# A minibinder against a DUF6922 protein

The target was a DUF6922 domain-containing protein from Bacteroidota. Its binding site combined helices and loops, with aromatic and aliphatic side chains lying among charged ones.

Target sequence: MEKLTKNIPNLHPKFFWDFRFDSIDWDGGYKMVIARIVERGGQDQIDEIVRFYGREKVIKAVREEISFLPNYAIEDALKFFPELKKEEMHCYVNRKDKPYHWI

Starting sequence of the 92-residue helical minibinder: SGVRRLERLADEIERAINEEDVPEAARLIFEFLDVVGRMPSSEYTKERIRDKIHSLAFFASNIKDGPAVFSSFDRQAYVELAREVARIIKQQ

A model of the two together, with the target as the first chain:
Amino acid sequence: MEKLTKNIPNLHPKFFWDFRFDSIDWDGGYKMVIARIVERGGQDQIDEIVRFYGREKVIKAVREEISFLPNYAIEDALKFFPELKKEEMHCYVNRKDKPYHWI
Amino acid sequence: SGVRRLERLADEIERAINEEDVPEAARLIFEFLDVVGRMPSSEYTKERIRDKIHSLAFFASNIKDGPAVFSSFDRQAYVELAREVARIIKQQ
């Protein structure tokens, strides 16, 4: 469309209850945003972060840059992104060295 | 005891957050989570704290990305989450 809008992703604010939403750095904080949506979002929110950030950047973040996801979110990430292997994910590999691995 | 250590860590976390000492806040939260993970807990207790410790881990893992990320959080909520975890474990 020809309309110029603020370049922010169309994500529902309910996923960011613990933030000052208007203060989120959507570009610089992309790892945090992706991690939150992988953990708490549904497919529609996943599709939006893929559209906004690009699939390659999202996959790289989930594989290499995000340092924590809960166990269920790691499993969901593998469903959202079939390109991923669990043993390649930084957040999974790092988990075995942490006492809270049961979460 | 492990509970007393969690309570002291929660106080230290609050101080680090109030002083905006981001590396120290993250370190302390990971230490808190480390202590929680080593303590024996019933499955019922684990269910009650699961979402809270996920939120603490999310906060600690992301605030290291920079002051802008740290500033975007409602930080006092995380101090209260740490205290609630300690309280739940104390009461199991």
């Amino acid at each position: 469309m020809e309309k110029l809008t603020k370049n922010i992703p169309n994500l529902h604010p309910k996923f960011f209850w613990d933030f000052r939403f208007d203060s989120i750095d959507w570009d610089g904080g992309y790892k945090m945003v992706i991690a939150r949506i992988v953990e708490r979002g549904g497919q529609d929110q996943i599709d939006e972060i893929v559209r906004f950030y690009g699939r390659e950047k999202v996959i790289k973040a989930v594989r290499e840059e995000i340092s924590f996801l809960p166990n269920y979110a790691i499993e969901d990430a593998l469903k959202f992104f079939p390109e991923l292997k669990k043993e390649e994910m930084h957040c999974y590999v790092n988990r075995k060295d942490k006492p809270y691995h049961w979460i | 005891s492990g509970v007393r250590r969690l309570e002291r860590l929660a106080d230290e976390i609050e101080r680090a957050i109030n002083e905006e000492d981001v590396p120290e806040a993250a370190r302390l939260i990971f230490e808190f989570l480390d202590v929680v993970g080593r303590m024996p807990s019933s499955e019922y207790t684990k269910e009650r704290i699961r979402d809270k410790i996920h939120s603490l881990a999310f906060f600690a893992s992301n605030i290291k990305d920079g002051p802008a990320v740290f500033s975007s959080f409602d930080r006092q909520a995380y101090v209260e989450l740490a205290r609630e975890v300690a309280r739940i474990i104390k009461q199991q």

All structures and outcomes here were computed rather than measured, and real binding may differ. Each design was made from the best one so far, the incumbent, and compared with it.

## Phe58His

Modeling suggested that, upon Phe58His, the binder lost much of its affinity. In binder helix 3, Phe58 had rested against the target's Phe19, Met32, Ala35 and Arg36. Histidine instead touched the target's Phe68 and hydrogen-bonded to its Glu39, while salt bridges to its Lys31 and Arg40 disappeared. The smaller, polar ring was probably a poor match for the largely nonpolar patch. The starting design remained the incumbent.

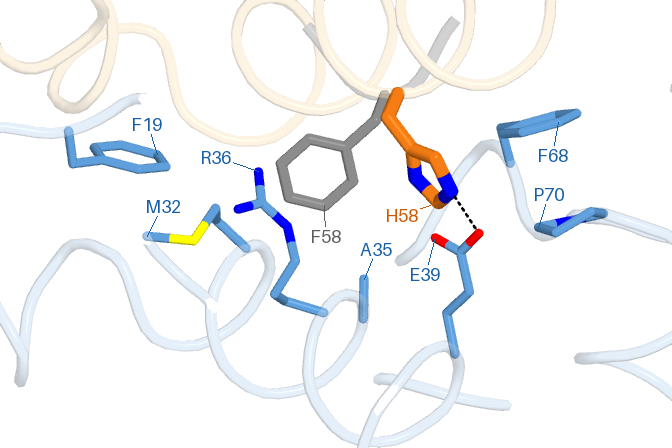
Phe58His, with the old side chain gray, the new one orange, and target residues, including Phe19, Met32 and Glu39, blue. Here and below, any dashes link polar atoms that lie close in one sampled model; the text goes by what most predictions agree on, which may be fewer bonds.

## Ile53Leu

The Ile53Leu variant's predicted affinity increased. Isoleucine in helix 3 had touched the target's Ile103, whereas leucine also reached its Trp102. The binder's Ile49 joined in against that tryptophan, although its Gly37 lost a backbone hydrogen bond there. Leucine's different branching apparently fitted this hydrophobic surface better, and the design became the incumbent.

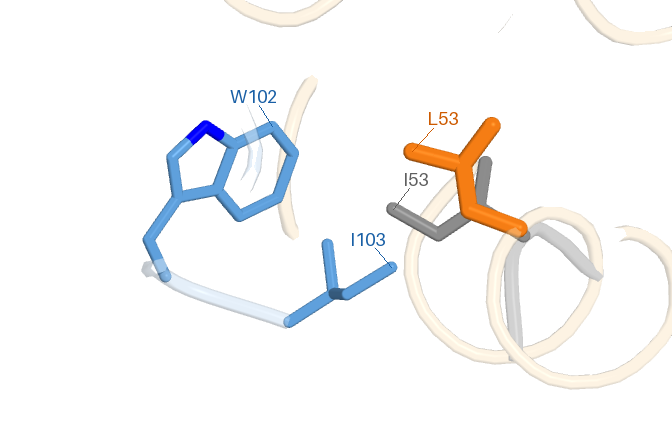
Ile53Leu beside the target's Trp102 and Ile103.

## Asp51Gln

With Asp51Gln, expected affinity was neither raised nor lowered relative to the incumbent. The aspartate in helix 3 had formed a salt bridge with the target's Arg40, which glutamine only grazed. That charge pair seemed to contribute little, and the mutation was not kept.

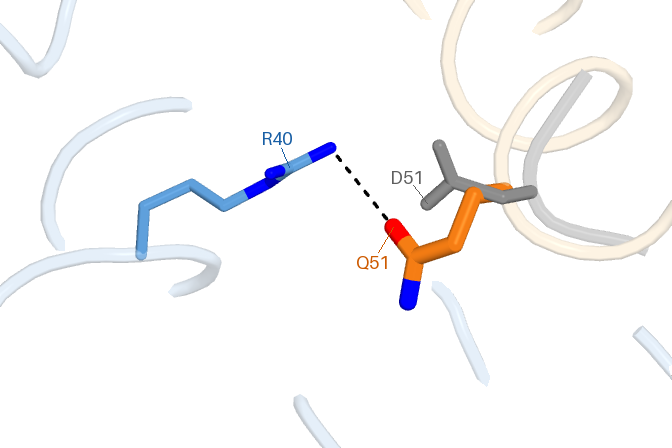
Asp51Gln beside the target's Arg40.

## Asp34Glu and Ser72Gln

Asp34Glu with Ser72Gln gave no change in predicted binding. In helix 2, Glu34 extended a contact with the target's Pro99 to its Tyr100. In helix 4, Gln72 preserved serine's contacts with the target's Arg20 and Ile24 and added a hydrogen bond to its Asp25 backbone. The cost of ordering longer side chains may have offset these additions. The incumbent stood.

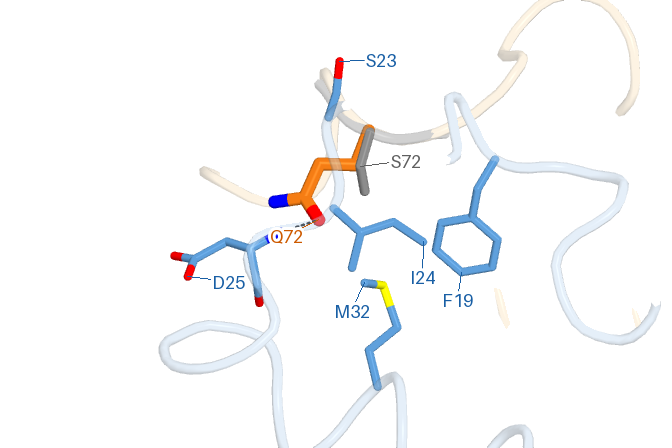
Ser72Gln near the target's Ser23, Ile24 and Asp25.

## Ser41Leu and Ser71Pro

The verdict on Ser41Leu with Ser71Pro was improved predicted binding. The binder's loop residue Ser41 had lacked a lasting partner, but leucine settled against the target's Trp102. In helix 4, Ser71 had only skimmed the target's Arg20, whereas the proline backbone hydrogen-bonded to it. Either hydrophobic burial or a stiffer backbone could have helped. Both mutations were carried forward.

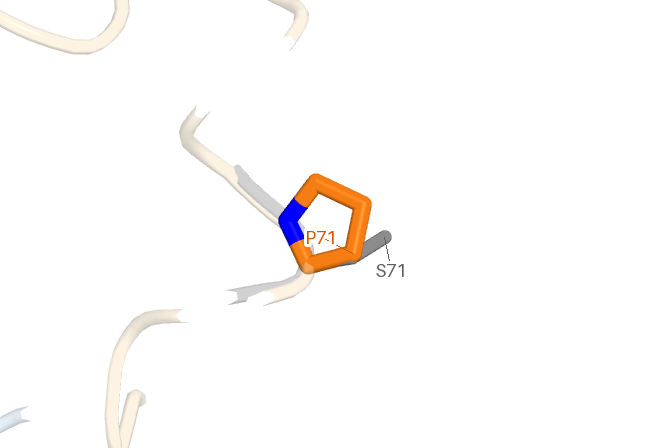
Ser71Pro, with no target residue near enough to be drawn.

## Gly37Met

Modeling suggested that, upon Gly37Met, the binder retained its affinity. Glycine in helix 2 had scarcely reached the target, while methionine lay against the target's Pro99, Tyr100, Trp102 and Ile103. The binder's Asp34 meanwhile lost its hold on that proline. The extra packing brought no evident benefit, and glycine was retained.

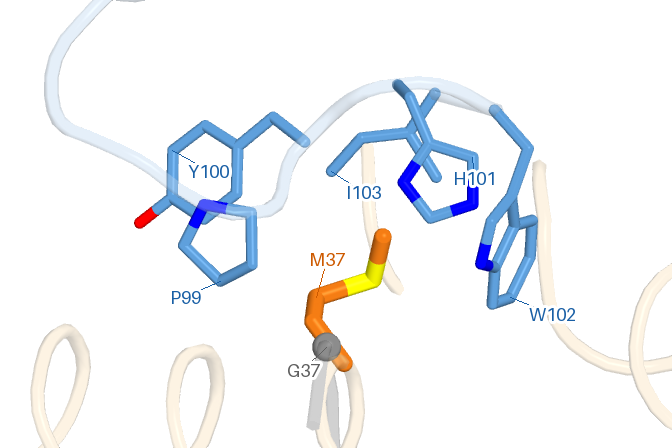
Gly37Met beside the target segment from Pro99 to Ile103.

## Ser55Leu and Gly66Asn

The computed affinity of the variant carrying Ser55Leu and Gly66Asn increased. Neither original residue had engaged the target consistently. Leu55, in helix 3, now leaned on the target's Trp17 and Arg40, and Asn66, in a binder loop, hydrogen-bonded to the target's Gly28 backbone. Widening the interface probably helped, though neither mutation was tested alone. This design became the incumbent.

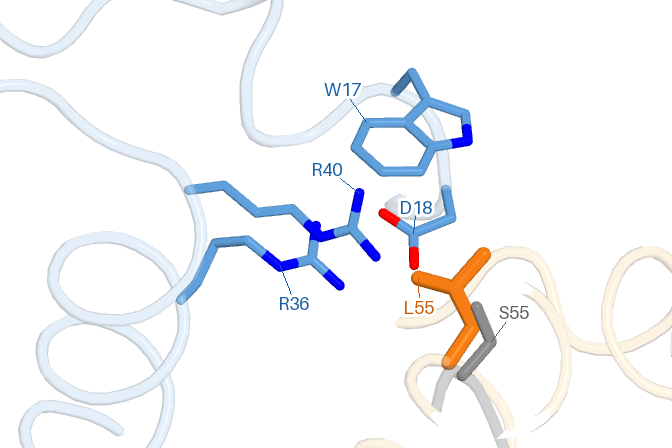
Ser55Leu among the target's Trp17, Asp18, Arg36 and Arg40.

## Arg50Gly and Phe58Tyr

Relative to the incumbent, Arg50Gly with Phe58Tyr neither raised nor lowered modeled affinity. Glycine in helix 3 gave up arginine's contact with the target's Trp102. Tyr58 kept the packing of phenylalanine and added a hydrogen bond to the target's Met32 backbone. Unlike histidine, tyrosine appeared able to fill this site, although opposing effects could have cancelled. Neither mutation was kept.

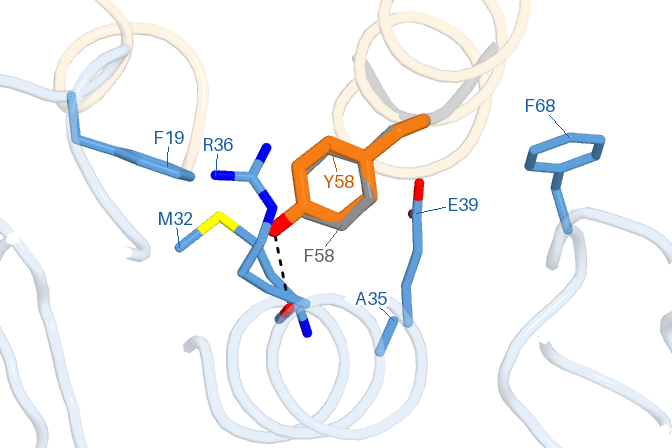
Phe58Tyr among target residues including Phe19, Met32, Ala35 and Arg36.

## Ser61Asp and Phe73Tyr

Ser61Asp with Phe73Tyr made a worse binder in the prediction. In helix 3, Asp61 formed packing contacts and hydrogen bonds at the target's Ser67 and Phe68, which serine had hardly met. The binder's Asp65 traded a hydrogen bond to the target's Ser67 for a salt bridge to its Lys31. In a binder loop, Tyr73 covered the target's Phe19 and Met32 as phenylalanine had. These contacts did not explain the decline, though partial burial of a new polar group may have been costly. The incumbent stood.

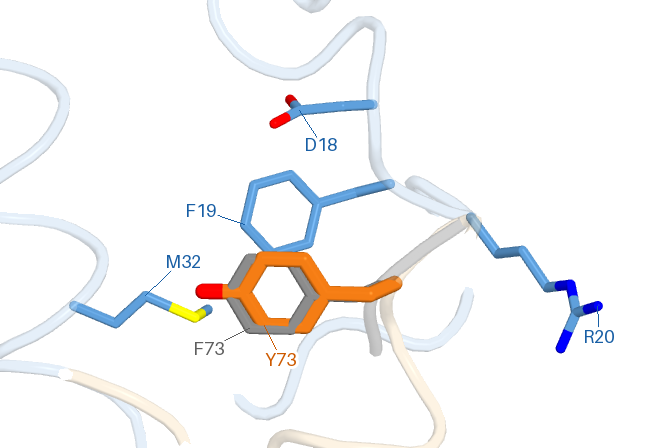
Phe73Tyr near the target's Asp18, Phe19, Arg20 and Met32.

## Asn62Leu and Ser72Asp

The result of Asn62Leu with Ser72Asp was far poorer predicted binding. Leu62, in helix 3, still touched the target's Met32, but the binder's Phe58 no longer did, and its Asn66 lost the bond to the target's Gly28. Asp72 kept the binder's backbone pairing with the target's Arg20 but let go of the target's Ser23 and Ile24. Either mutation might have unsettled this region, and both were discarded.

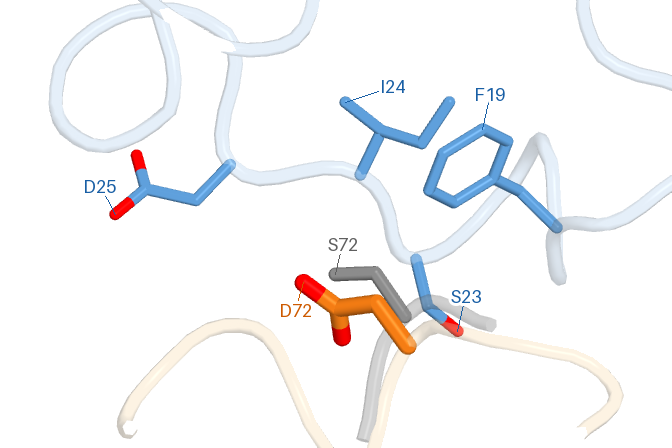
Ser72Asp near the target's Phe19, Ser23, Ile24 and Asp25.

## Phe30Tyr

Modeling indicated that the binder kept its affinity upon Phe30Tyr. Both rings at this helix 2 position only brushed the target's Tyr100, so the added hydroxyl presumably had little to act on. Phenylalanine stayed.

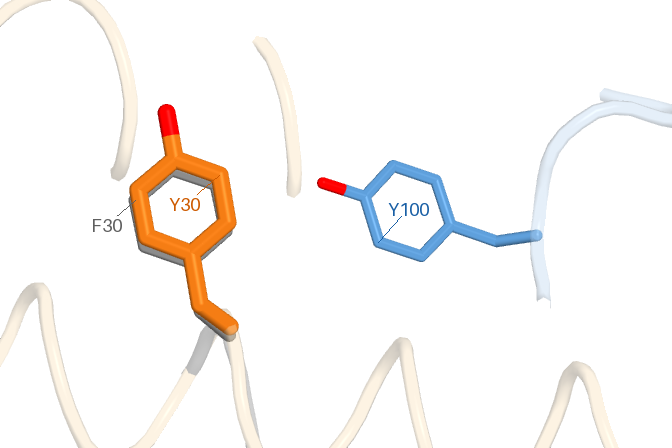
Phe30Tyr beside the target's Tyr100.

## Arg50Glu and Phe73Gly

The expected affinity of the variant with Arg50Glu and Phe73Gly decreased. The binder's Glu50 largely withdrew from the target's Trp102, and Gly73 left the binder without the ring that had covered the target's Phe19 and Met32. Since removing the arginine had been tolerated in another pairing, the missing ring was the likelier cause. The design was set aside.

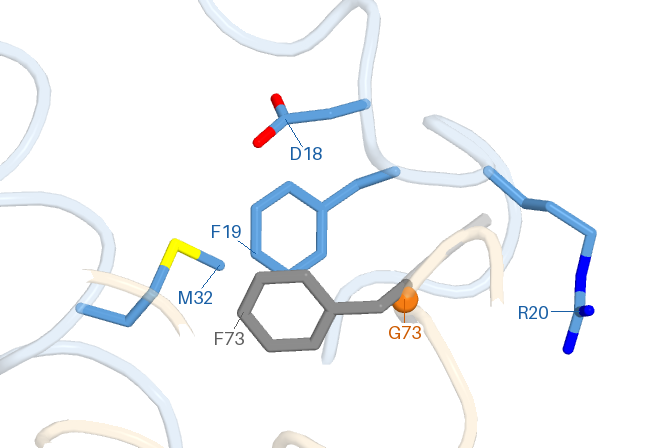
Phe73Gly near the target's Asp18, Phe19, Arg20 and Met32.

## Val36Ala and Asp74Leu

With Val36Ala and Asp74Leu, computed affinity was level with the incumbent's. Position 36, in helix 2, remained at the fringe of the target's Trp102. In a binder loop, Leu74 preserved the backbone pairing with the target's Asp18 and added packing along its Asp18, Phe19 and Arg20. The main chain may have mattered more than the side chain here. Neither mutation was adopted.

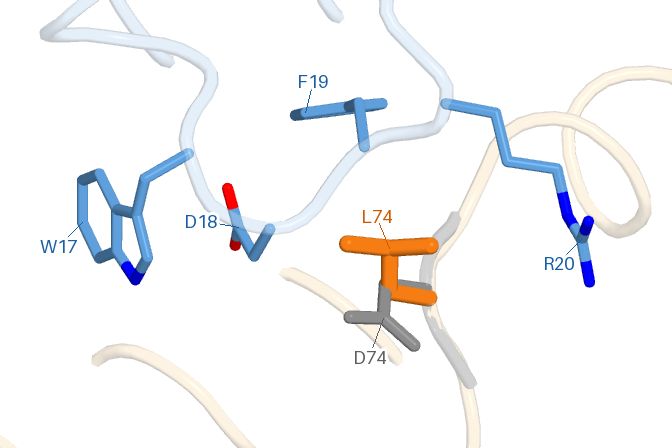
Asp74Leu beside the target segment from Trp17 to Arg20.

## Ser72Ile and Tyr78Phe

Ser72Ile with Tyr78Phe yielded a binder predicted to be worse. Its Ile72 lay against the target's Phe19, Ser23 and Ile24 but lacked serine's hydrogen bond to the Ser23 backbone. In helix 5, Phe78 still touched the target's Asp18 but could no longer hydrogen-bond to it. Losing either hydroxyl, or both, plausibly outweighed the new packing. The incumbent stood.

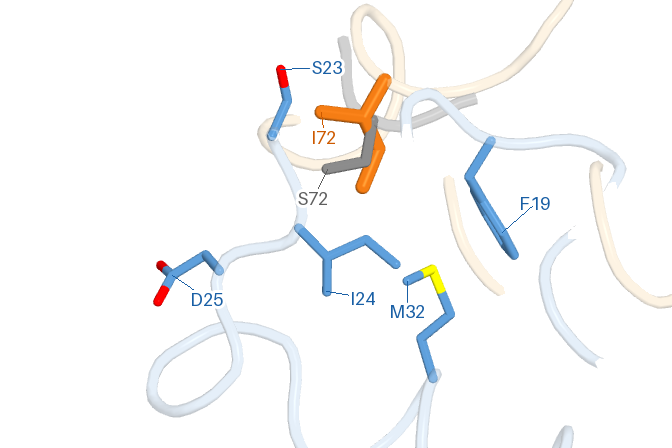
Ser72Ile among target residues including Phe19, Ser23 and Ile24.

## Asp51Asn and Pro71Val

On balance, Asp51Asn with Pro71Val left predicted binding unaffected. Asparagine replaced the salt bridge to the target's Arg40 with a hydrogen bond, again suggesting that the charge was dispensable. Valine, like proline in this incumbent, made only glancing contact with the target's Arg20 and Ser23. The pair was not kept.

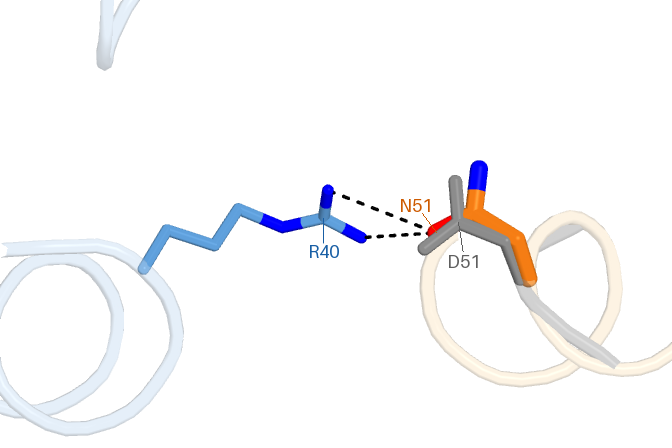
Asp51Asn beside the target's Arg40.

## His54Trp and Pro71Trp

Modeling suggested that the binder retained its affinity upon His54Trp and Pro71Trp. In helix 3, Trp54 met the target's Pro70, Tyr72 and Ile103 as histidine had, while binder position 71 stayed peripheral. The larger rings found no new partners, and the binder's Arg50 lost contact with the target's Trp102. The incumbent was unchanged.

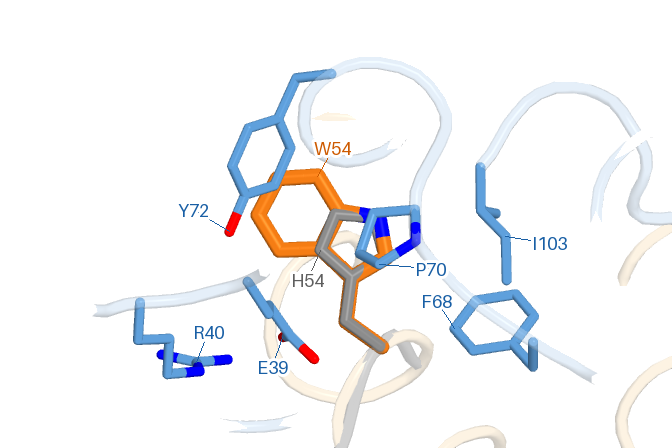
His54Trp among target residues including Pro70, Tyr72 and Ile103.

## Phe73Arg

The Phe73Arg variant's predicted affinity decreased sharply. Arginine touched the target's Asp18 and Phe19 and paired with the Asp18 backbone, but it abandoned the target's Met32 and brought positive charge close to its Arg20. The binder's Leu41, Asp51 and Phe58 also lost contacts. Repulsion and the loss of hydrophobic cover probably shifted the wider interface, and the mutation was rejected.

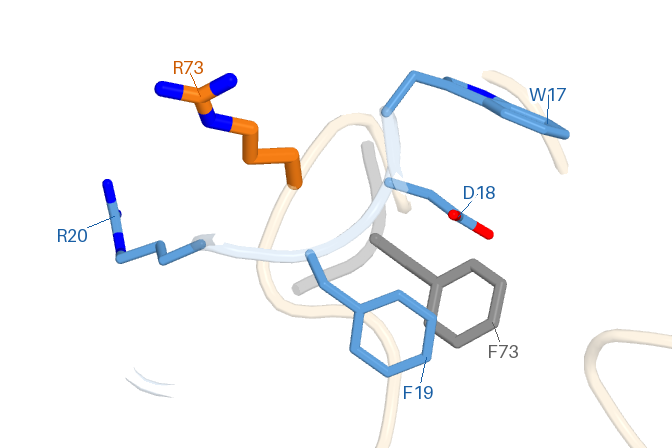
Phe73Arg near the target segment from Trp17 to Arg20, with the old binder superimposed on the new pose.

## The final design

The best design carried Ser41Leu, Ile53Leu, Ser55Leu, Gly66Asn and Ser71Pro, and its predicted binding ranked far above that of the start.

Final sequence: SGVRRLERLADEIERAINEEDVPEAARLIFEFLDVVGRMPLSEYTKERIRDKLHLLAFFASNIKDNPAVFPSFDRQAYVELAREVARIIKQQ

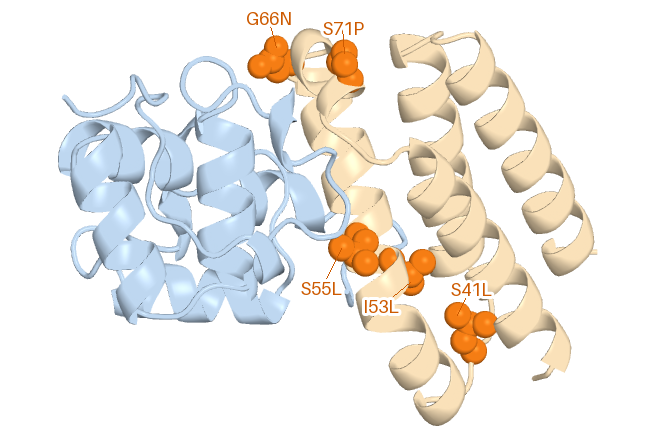
The final complex, with the target pale blue, the binder pale orange and side chains that differ from the start as orange spheres.

## What the target favored in a binder

The predictions favored large, mostly nonpolar aromatic rings at binder positions 58 and 73, against the target's Phe19 and Met32. Phenylalanine served at both, and tyrosine appeared acceptable at 58. Leucine was preferred to isoleucine at 53, facing the target's Trp102 and Ile103. Leucines at 41 and 55, each on a target tryptophan, belonged to improved pairs, as did the binder's Asn66 and Pro71, although the proline appeared replaceable.

Along the target loop that includes Asp18 and Arg20, the favored designs paired backbones through binder positions 72 and 74 and kept the hydroxyls of the binder's Ser72 and Tyr78. Charge at 51 and added bulk at 37, 54, 71 or 74 brought no clear advantage.

The predictions argued most directly against histidine at 58 and arginine at 73. Paired mutations also advised caution with glycine or tyrosine at 73, aspartate at 61, leucine at 62, aspartate or isoleucine at 72, and phenylalanine at 78. Overall, they favored keeping the aromatic anchors intact and extending hydrophobic contact around them.